Mutations in a nanobody directed at a DUF2093 protein

The target is a DUF2093 domain-containing protein from Alphaproteobacteria, possibly shown here as only one of its domains.

Target sequence: MDNMSKPAIVEYGPGQFKIVSQGSYVLCAVTGQRIALERLKYWSVEHQEAYATLDAVHQRHDKPLNSGD

Starting nanobody: QVQLVESGGGLVQAGDSLRLACAASGITSSITLMGWFRQAPGKEREYIARILSRSGRTYYADSVKGRYTISRDNAKNTAYLQMNSLKPEDTANYYCAASTKKIYIAGKDPYDYWGQGTQVTVSS

Structure prediction before any mutation:
Amino acid sequence: MDNMSKPAIVEYGPGQFKIVSQGSYVLCAVTGQRIALERLKYWSVEHQEAYATLDAVHQRHDKPLNSGD
Amino acid sequence: QVQLVESGGGLVQAGDSLRLACAASGITSSITLMGWFRQAPGKEREYIARILSRSGRTYYADSVKGRYTISRDNAKNTAYLQMNSLKPEDTANYYCAASTKKIYIAGKDPYDYWGQGTQVTVSS
């Protein structure tokens, strides 16, 4: 494995995130998938978690699949 | 649905303190984030401070750090902005905003509701 491929530690804020410890990815809190920092799109400030997909967001926070919004 | 009403603005002298209030009404239990912004004439609206509704964690713009304090009274559904050591460059219309979003999306503004604003004028 590439020794330079390690997880980042990120502080999630409302509208932006800050890298606290250098790394190349974070893990999706729902699926465990690696999310490259340049592709990080979805997060919860309250839970300090990232999500790989909108489906993961819905599974974590909203009614699954039947949510209108 | 949420309505926001700011109050507490006015004319003060440099060095004075002023406390703004933002009263929320409607379905206030859905609010996850409240924030304060300001806009001076001829300038773009500027983020000042925000507070998470559940944890109470606060965030500040560098331009006001150390001089302003945001707080919230959950029983009154009101956020406050305490402004100390006011300077003429703090003159602006101050806006309250609220979000009901549970998650954040990169590049998307989270605020769903805005107040009408309250004017703060700081004379030298």

The site comprises the target's strand residues Glu11, Tyr42, Trp43, Ser44 and Tyr51, loop residues Pro14, Gly15, Leu40, Lys41, Val45 and Glu46, and helix residues Val57 and His61. Numbering is sequential along each chain, with no antibody scheme applied. All structures and effects described here come from computer prediction, not experiment.

At the start, the nanobody's CDR3 residues Tyr104 and Ala106 form backbone hydrogen bonds with target Trp43 and Lys41, respectively. In CDR2, Arg54 and Arg57 form salt bridges with target Glu46 and Glu11. Each design mutates the incumbent, the best nanobody so far, and is compared with it.

The first design combines Y59F and I103T, and the predicted effect is strongly negative. In the incumbent, CDR2 Tyr59 rests on target Pro14 and CDR3 Ile103 on target Val57 and His61, but the mutant cannot be placed with confidence. A polar threonine may suit the helix poorly, although the loss of the tyrosine hydroxyl could also matter. Neither mutation is kept.

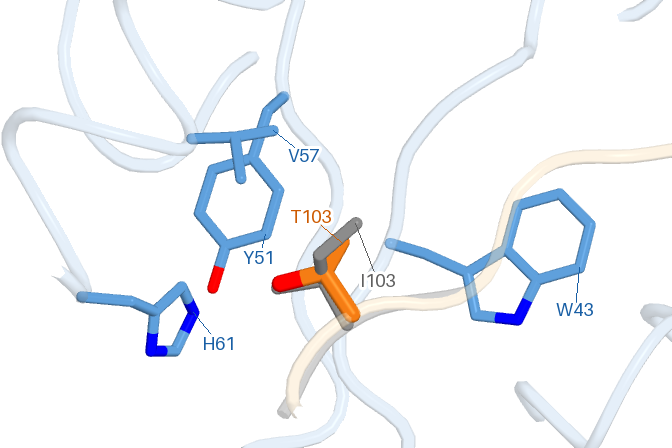
I103T beside target Trp43, Tyr51, Val57 and His61, with the old side chain gray, the new one orange and target residues blue. Only one of the repeated predictions is pictured each time, with dashes for its possible hydrogen bonds; the text goes by what most predictions agree on, which may be fewer bonds.

With Y59W and I105F, the modelled interface deteriorates. Trp59 still meets target Pro14, while Phe105 in CDR3 keeps target Tyr42 but exchanges Lys41 for Leu54. Either larger ring may fit less well, and both are dropped.

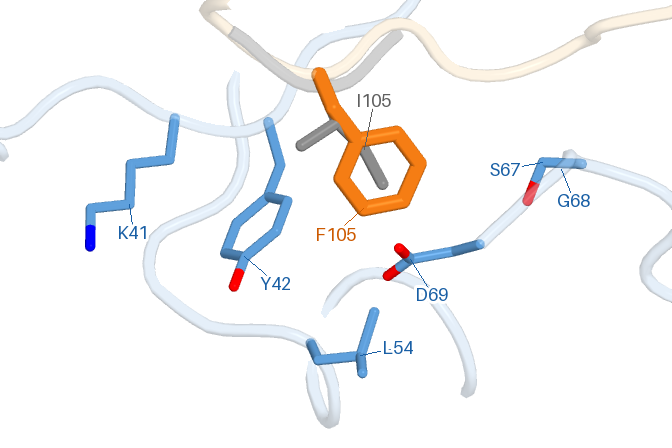
I105F with target Lys41, Tyr42, Leu54 and Ser67 to Asp69.

I105R alone is predicted to diminish binding. Arginine retains the isoleucine's contact with target Tyr42 but loses Lys41, plausibly because a long, positive side chain is a poor neighbor for lysine. Ile105 stays.

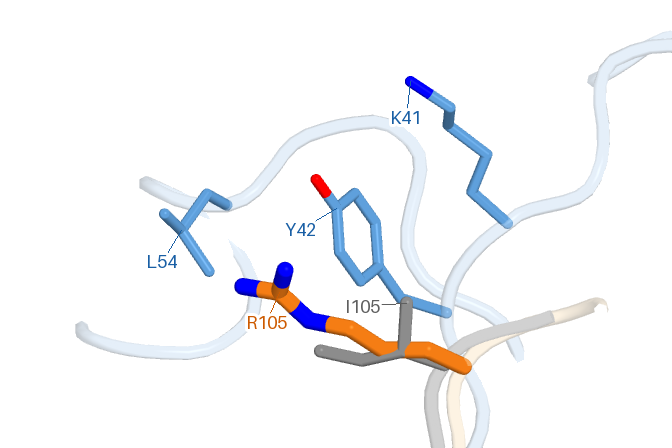
I105R with target Lys41, Tyr42 and Leu54.

Together, R54N and I103L are predicted to be severely damaging, and no reliable pose emerges. Neutral asparagine cannot reproduce the salt bridge to target Glu46, and leucine would present differently branched carbons to target Val57 and His61. Either could be responsible, and the pair is discarded.

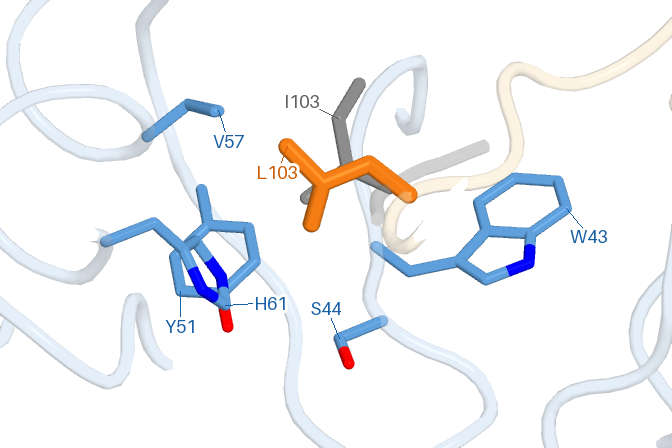
I103L with target Trp43, Ser44, Tyr51, Val57 and His61.

For I103V, the predicted effect is positive. Valine preserves the contacts with target Val57 and His61 and adds Tyr51. It has isoleucine's β-branch but one less carbon, which may let the loop settle more snugly between strand and helix. This design becomes the incumbent.

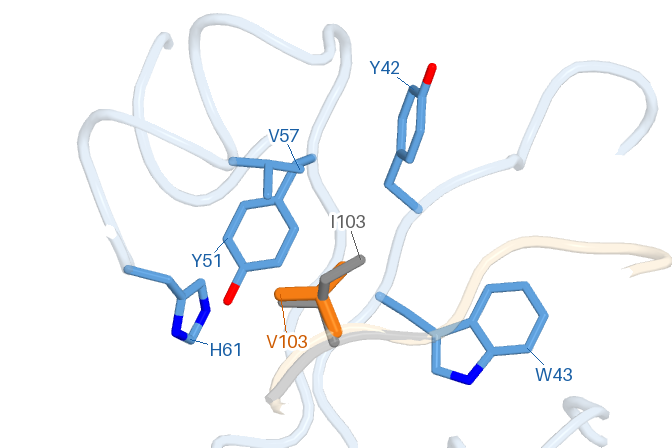
I103V with target Tyr42, Trp43, Tyr51, Val57 and His61.

Under L52I and Y104F, the modelled interface deteriorates sharply. In CDR2, Ile52 keeps the leucine's contact with target Val45 and also reaches Pro14. Phe104 packs against target Pro14, Trp43 and Val45 as tyrosine does, with the backbone hydrogen bond intact. These contacts do not explain the decline, and the incumbent stands.

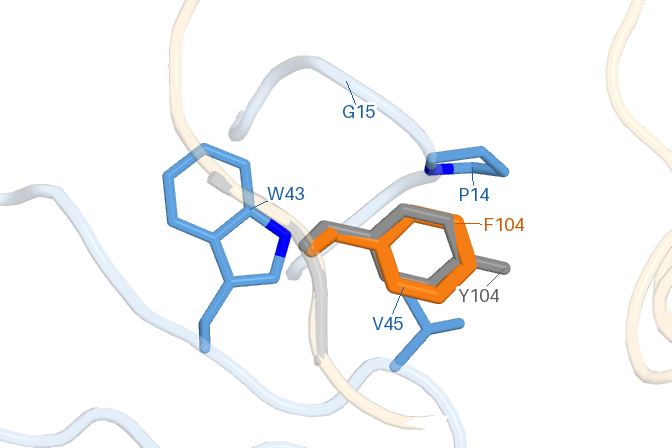
Y104F with target Pro14, Gly15, Trp43 and Val45.

Pairing L52M with V103I is predicted to diminish binding greatly. Met52 adds target Pro14 to Val45, and Ile103 adds target Ser44 to Tyr51, Val57 and His61. Touching more of the target evidently need not mean fitting it better. Leu52 and Val103 remain.

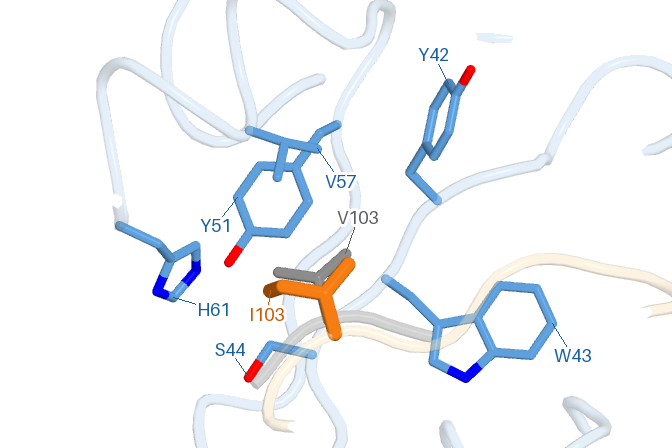
V103I with target Tyr42, Trp43, Ser44, Tyr51, Val57 and His61.

The CDR3 mutations I105V and K108Q are predicted to be advantageous. Val105 holds the same target partners as isoleucine, Lys41 and Tyr42, and position 108 has no stable contact before or after. Nearby, the nanobody's Pro110 now lies against target Pro14 and Gly15, suggesting a small adjustment of the loop. The gain cannot be assigned to either mutation alone, and both are carried forward.

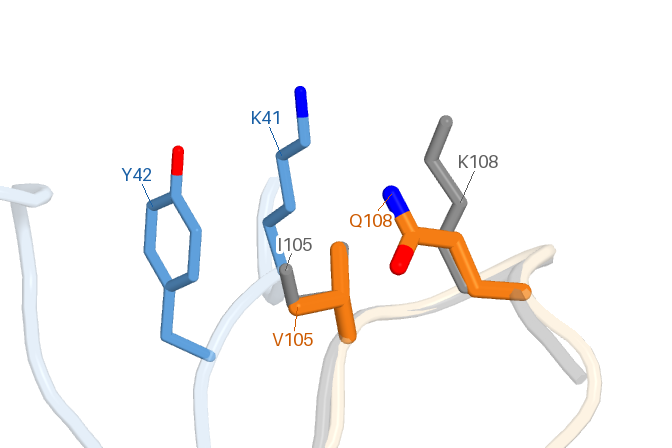
I105V and K108Q with target Lys41 and Tyr42.

The predicted effect of L33E, in CDR1, is negative. Glutamate still touches target Pro14, and the nanobody's Tyr59 and Tyr111 gain contacts with target Glu11 and Pro14, respectively. However, its Arg50 loses a hydrogen bond to the Pro14 backbone. A carboxylate is probably a worse cover than leucine for the nonpolar proline ring, and Leu33 is retained.

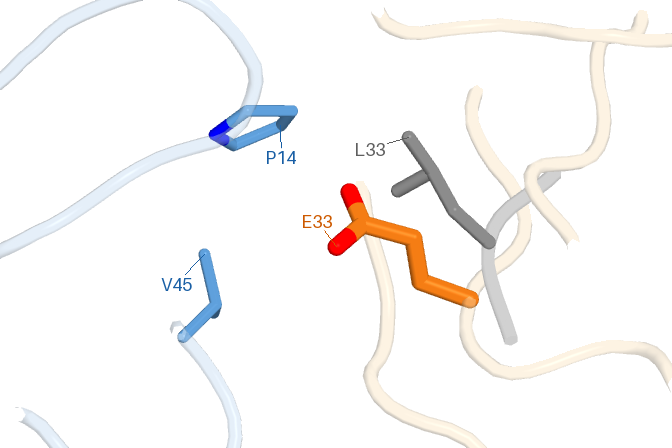
L33E with target Pro14 and Val45.

L33M with P110R is predicted to be highly damaging. Both original residues lie against target Pro14, with Pro110 also meeting Gly15, and the mutant has no dependable placement. Two flexible side chains, one charged, may fail to enclose this target loop as leucine and proline do. Neither is adopted.

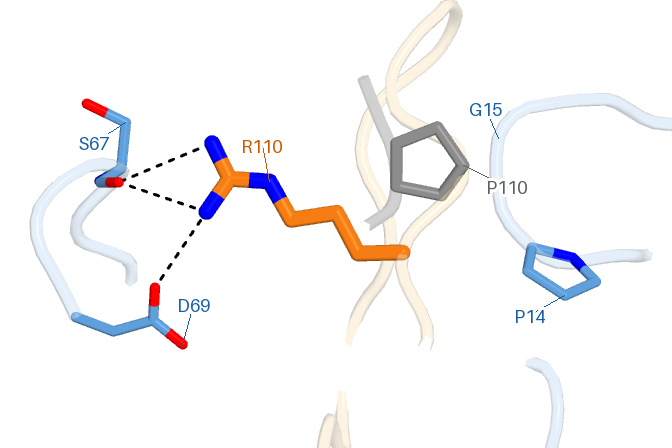
P110R with target Pro14, Gly15, Ser67 and Asp69.

When Y104Q is introduced, the modelled interface deteriorates. Glutamine keeps the contacts with target Pro14, Trp43 and Val45 and the backbone bond to Trp43, and it adds a hydrogen bond to the target Gly15 backbone. That bond apparently cannot make up for the tyrosine's broad surface in this largely nonpolar patch, so Tyr104 stays.

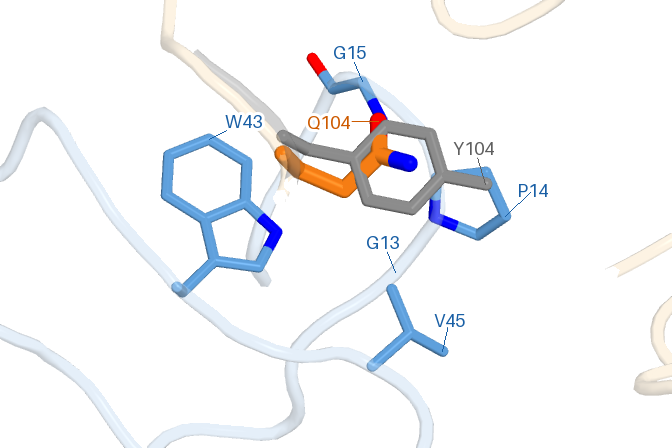
Y104Q with target Gly13, Pro14, Gly15, Trp43 and Val45.

The reversion V103I, made on its own, is predicted to diminish binding. Isoleucine touches target Val57 and His61 but loses Tyr51, mirroring the earlier gain and supporting a preference for the smaller side chain. Valine is kept.

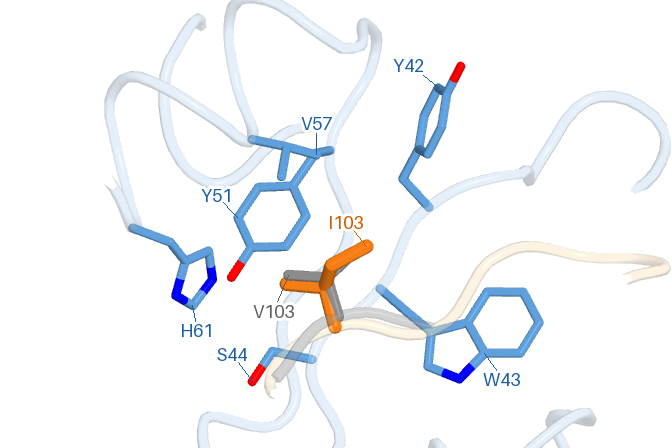
V103I with target Tyr42, Trp43, Ser44, Tyr51, Val57 and His61.

R54V and P110Y have a strongly negative predicted effect. Val54 touches target Glu46 but cannot form a salt bridge, and the bridge from nanobody Arg57 to target Glu11 also disappears. Tyr110 keeps the proline's contacts with target Pro14 and Gly15. The lost charge pairs are a likely cause, though the bulky ring may contribute. The incumbent is unchanged.

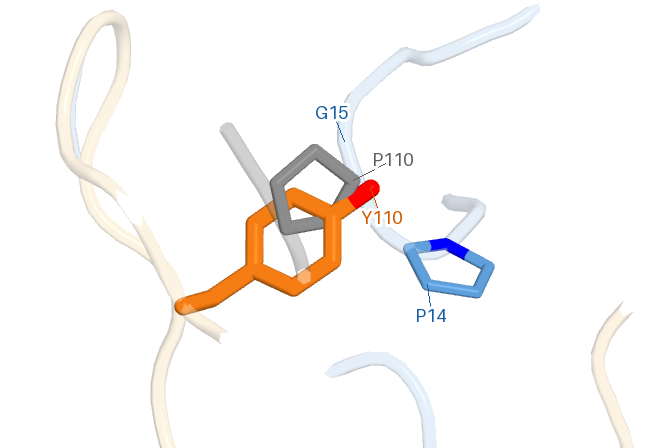
P110Y with target Pro14 and Gly15.

With R54K and Y59L, the modelled interface improves. Lysine remains positive and preserves the salt bridge with target Glu46. Tyr59 only grazes target Glu11, Tyr12 and Val45 in the incumbent, and Leu59 makes no lasting contact. The nanobody's Arg50 loses both its packing and its hydrogen bond with target Pro14, so these appear dispensable here. The contacts leave the gain unexplained, and both mutations enter the incumbent.

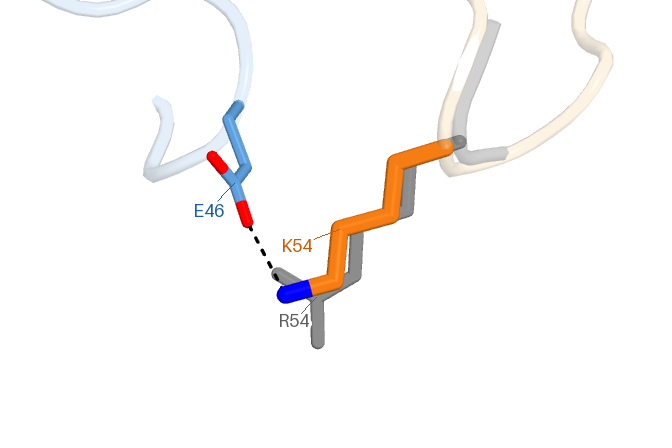
R54K with target Glu46.

The combination of L52I and Y104R is predicted to be very damaging and yields no trustworthy pose. Arginine would bring a charge among target Pro14, Trp43 and Val45, while isoleucine would reshape the contact with Val45. L52I also featured in an earlier steep decline, so arginine cannot be singled out. Both are set aside.

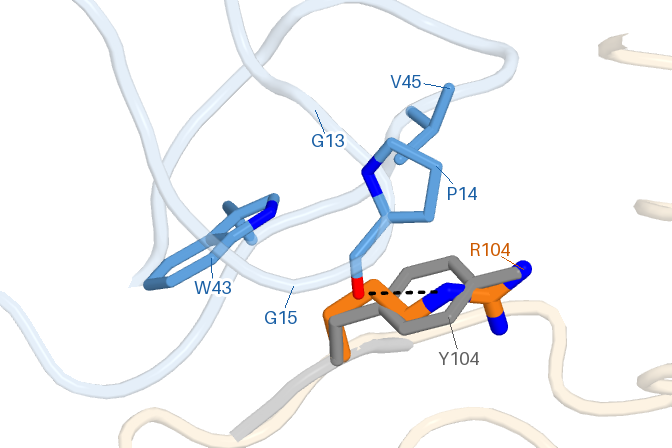
Y104R with target Gly13, Pro14, Gly15, Trp43 and Val45.

K102N together with V103R is predicted to diminish binding sharply, and the complex cannot be modelled confidently. In the incumbent, CDR3 Lys102 only brushes target Trp43, Ser44 and His61, whereas Val103 sits against Tyr51, Val57 and His61. A large, charged residue in the valine's place is the likelier problem, though it is not tested separately. Neither mutation is retained.

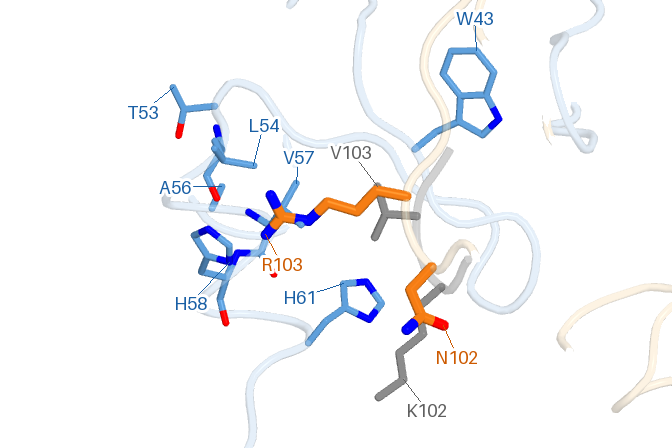
V103R and K102N laid onto the incumbent's pose, with target Trp43, Thr53, Leu54, Ala56, Val57, His58 and His61.

The best design overall carries R54K, Y59L, I103V, I105V and K108Q. Its interface is modelled with confidence and is predicted to be far better than the starting one.

Final nanobody: QVQLVESGGGLVQAGDSLRLACAASGITSSITLMGWFRQAPGKEREYIARILSKSGRTLYADSVKGRYTISRDNAKNTAYLQMNSLKPEDTANYYCAASTKKVYVAGQDPYDYWGQGTQVTVSS

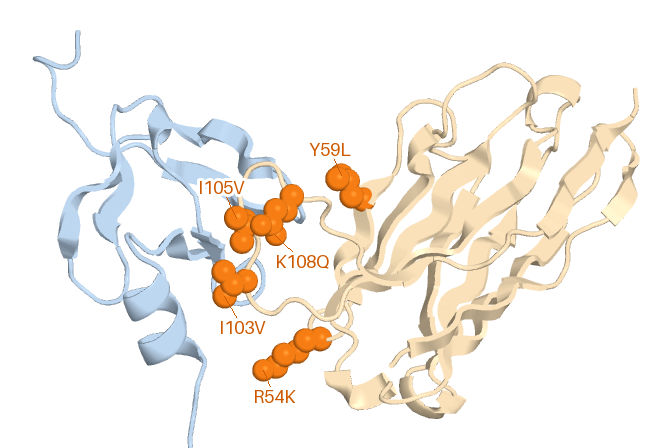
The final complex, with the target pale blue, the nanobody pale orange and side chains that differ from the start as orange spheres.

The predictions favor a CDR3 that hydrogen-bonds through the backbone of positions 104 and 106 to target Trp43 and Lys41. Its preferred side chains are a small, branched Val103 against target Tyr51, Val57 and His61, Tyr104 across Pro14, Trp43 and Val45, and a compact aliphatic residue at 105 beside Lys41 and Tyr42. Nonpolar Leu33 and Pro110 cover target Pro14, Leu52 meets Val45, and positive residues at 54 and 57 pair with Glu46 and Glu11.

Single mutations argue against a charge at nanobody position 33 or 105, glutamine at 104 and isoleucine at 103. Evidence from paired mutations, which is less certain, also discourages replacing Leu52 or Pro110, removing the charge at 54, or putting a polar residue at 103. On this target, the predictions appear to reward well-matched shape and charge more than additional contacts.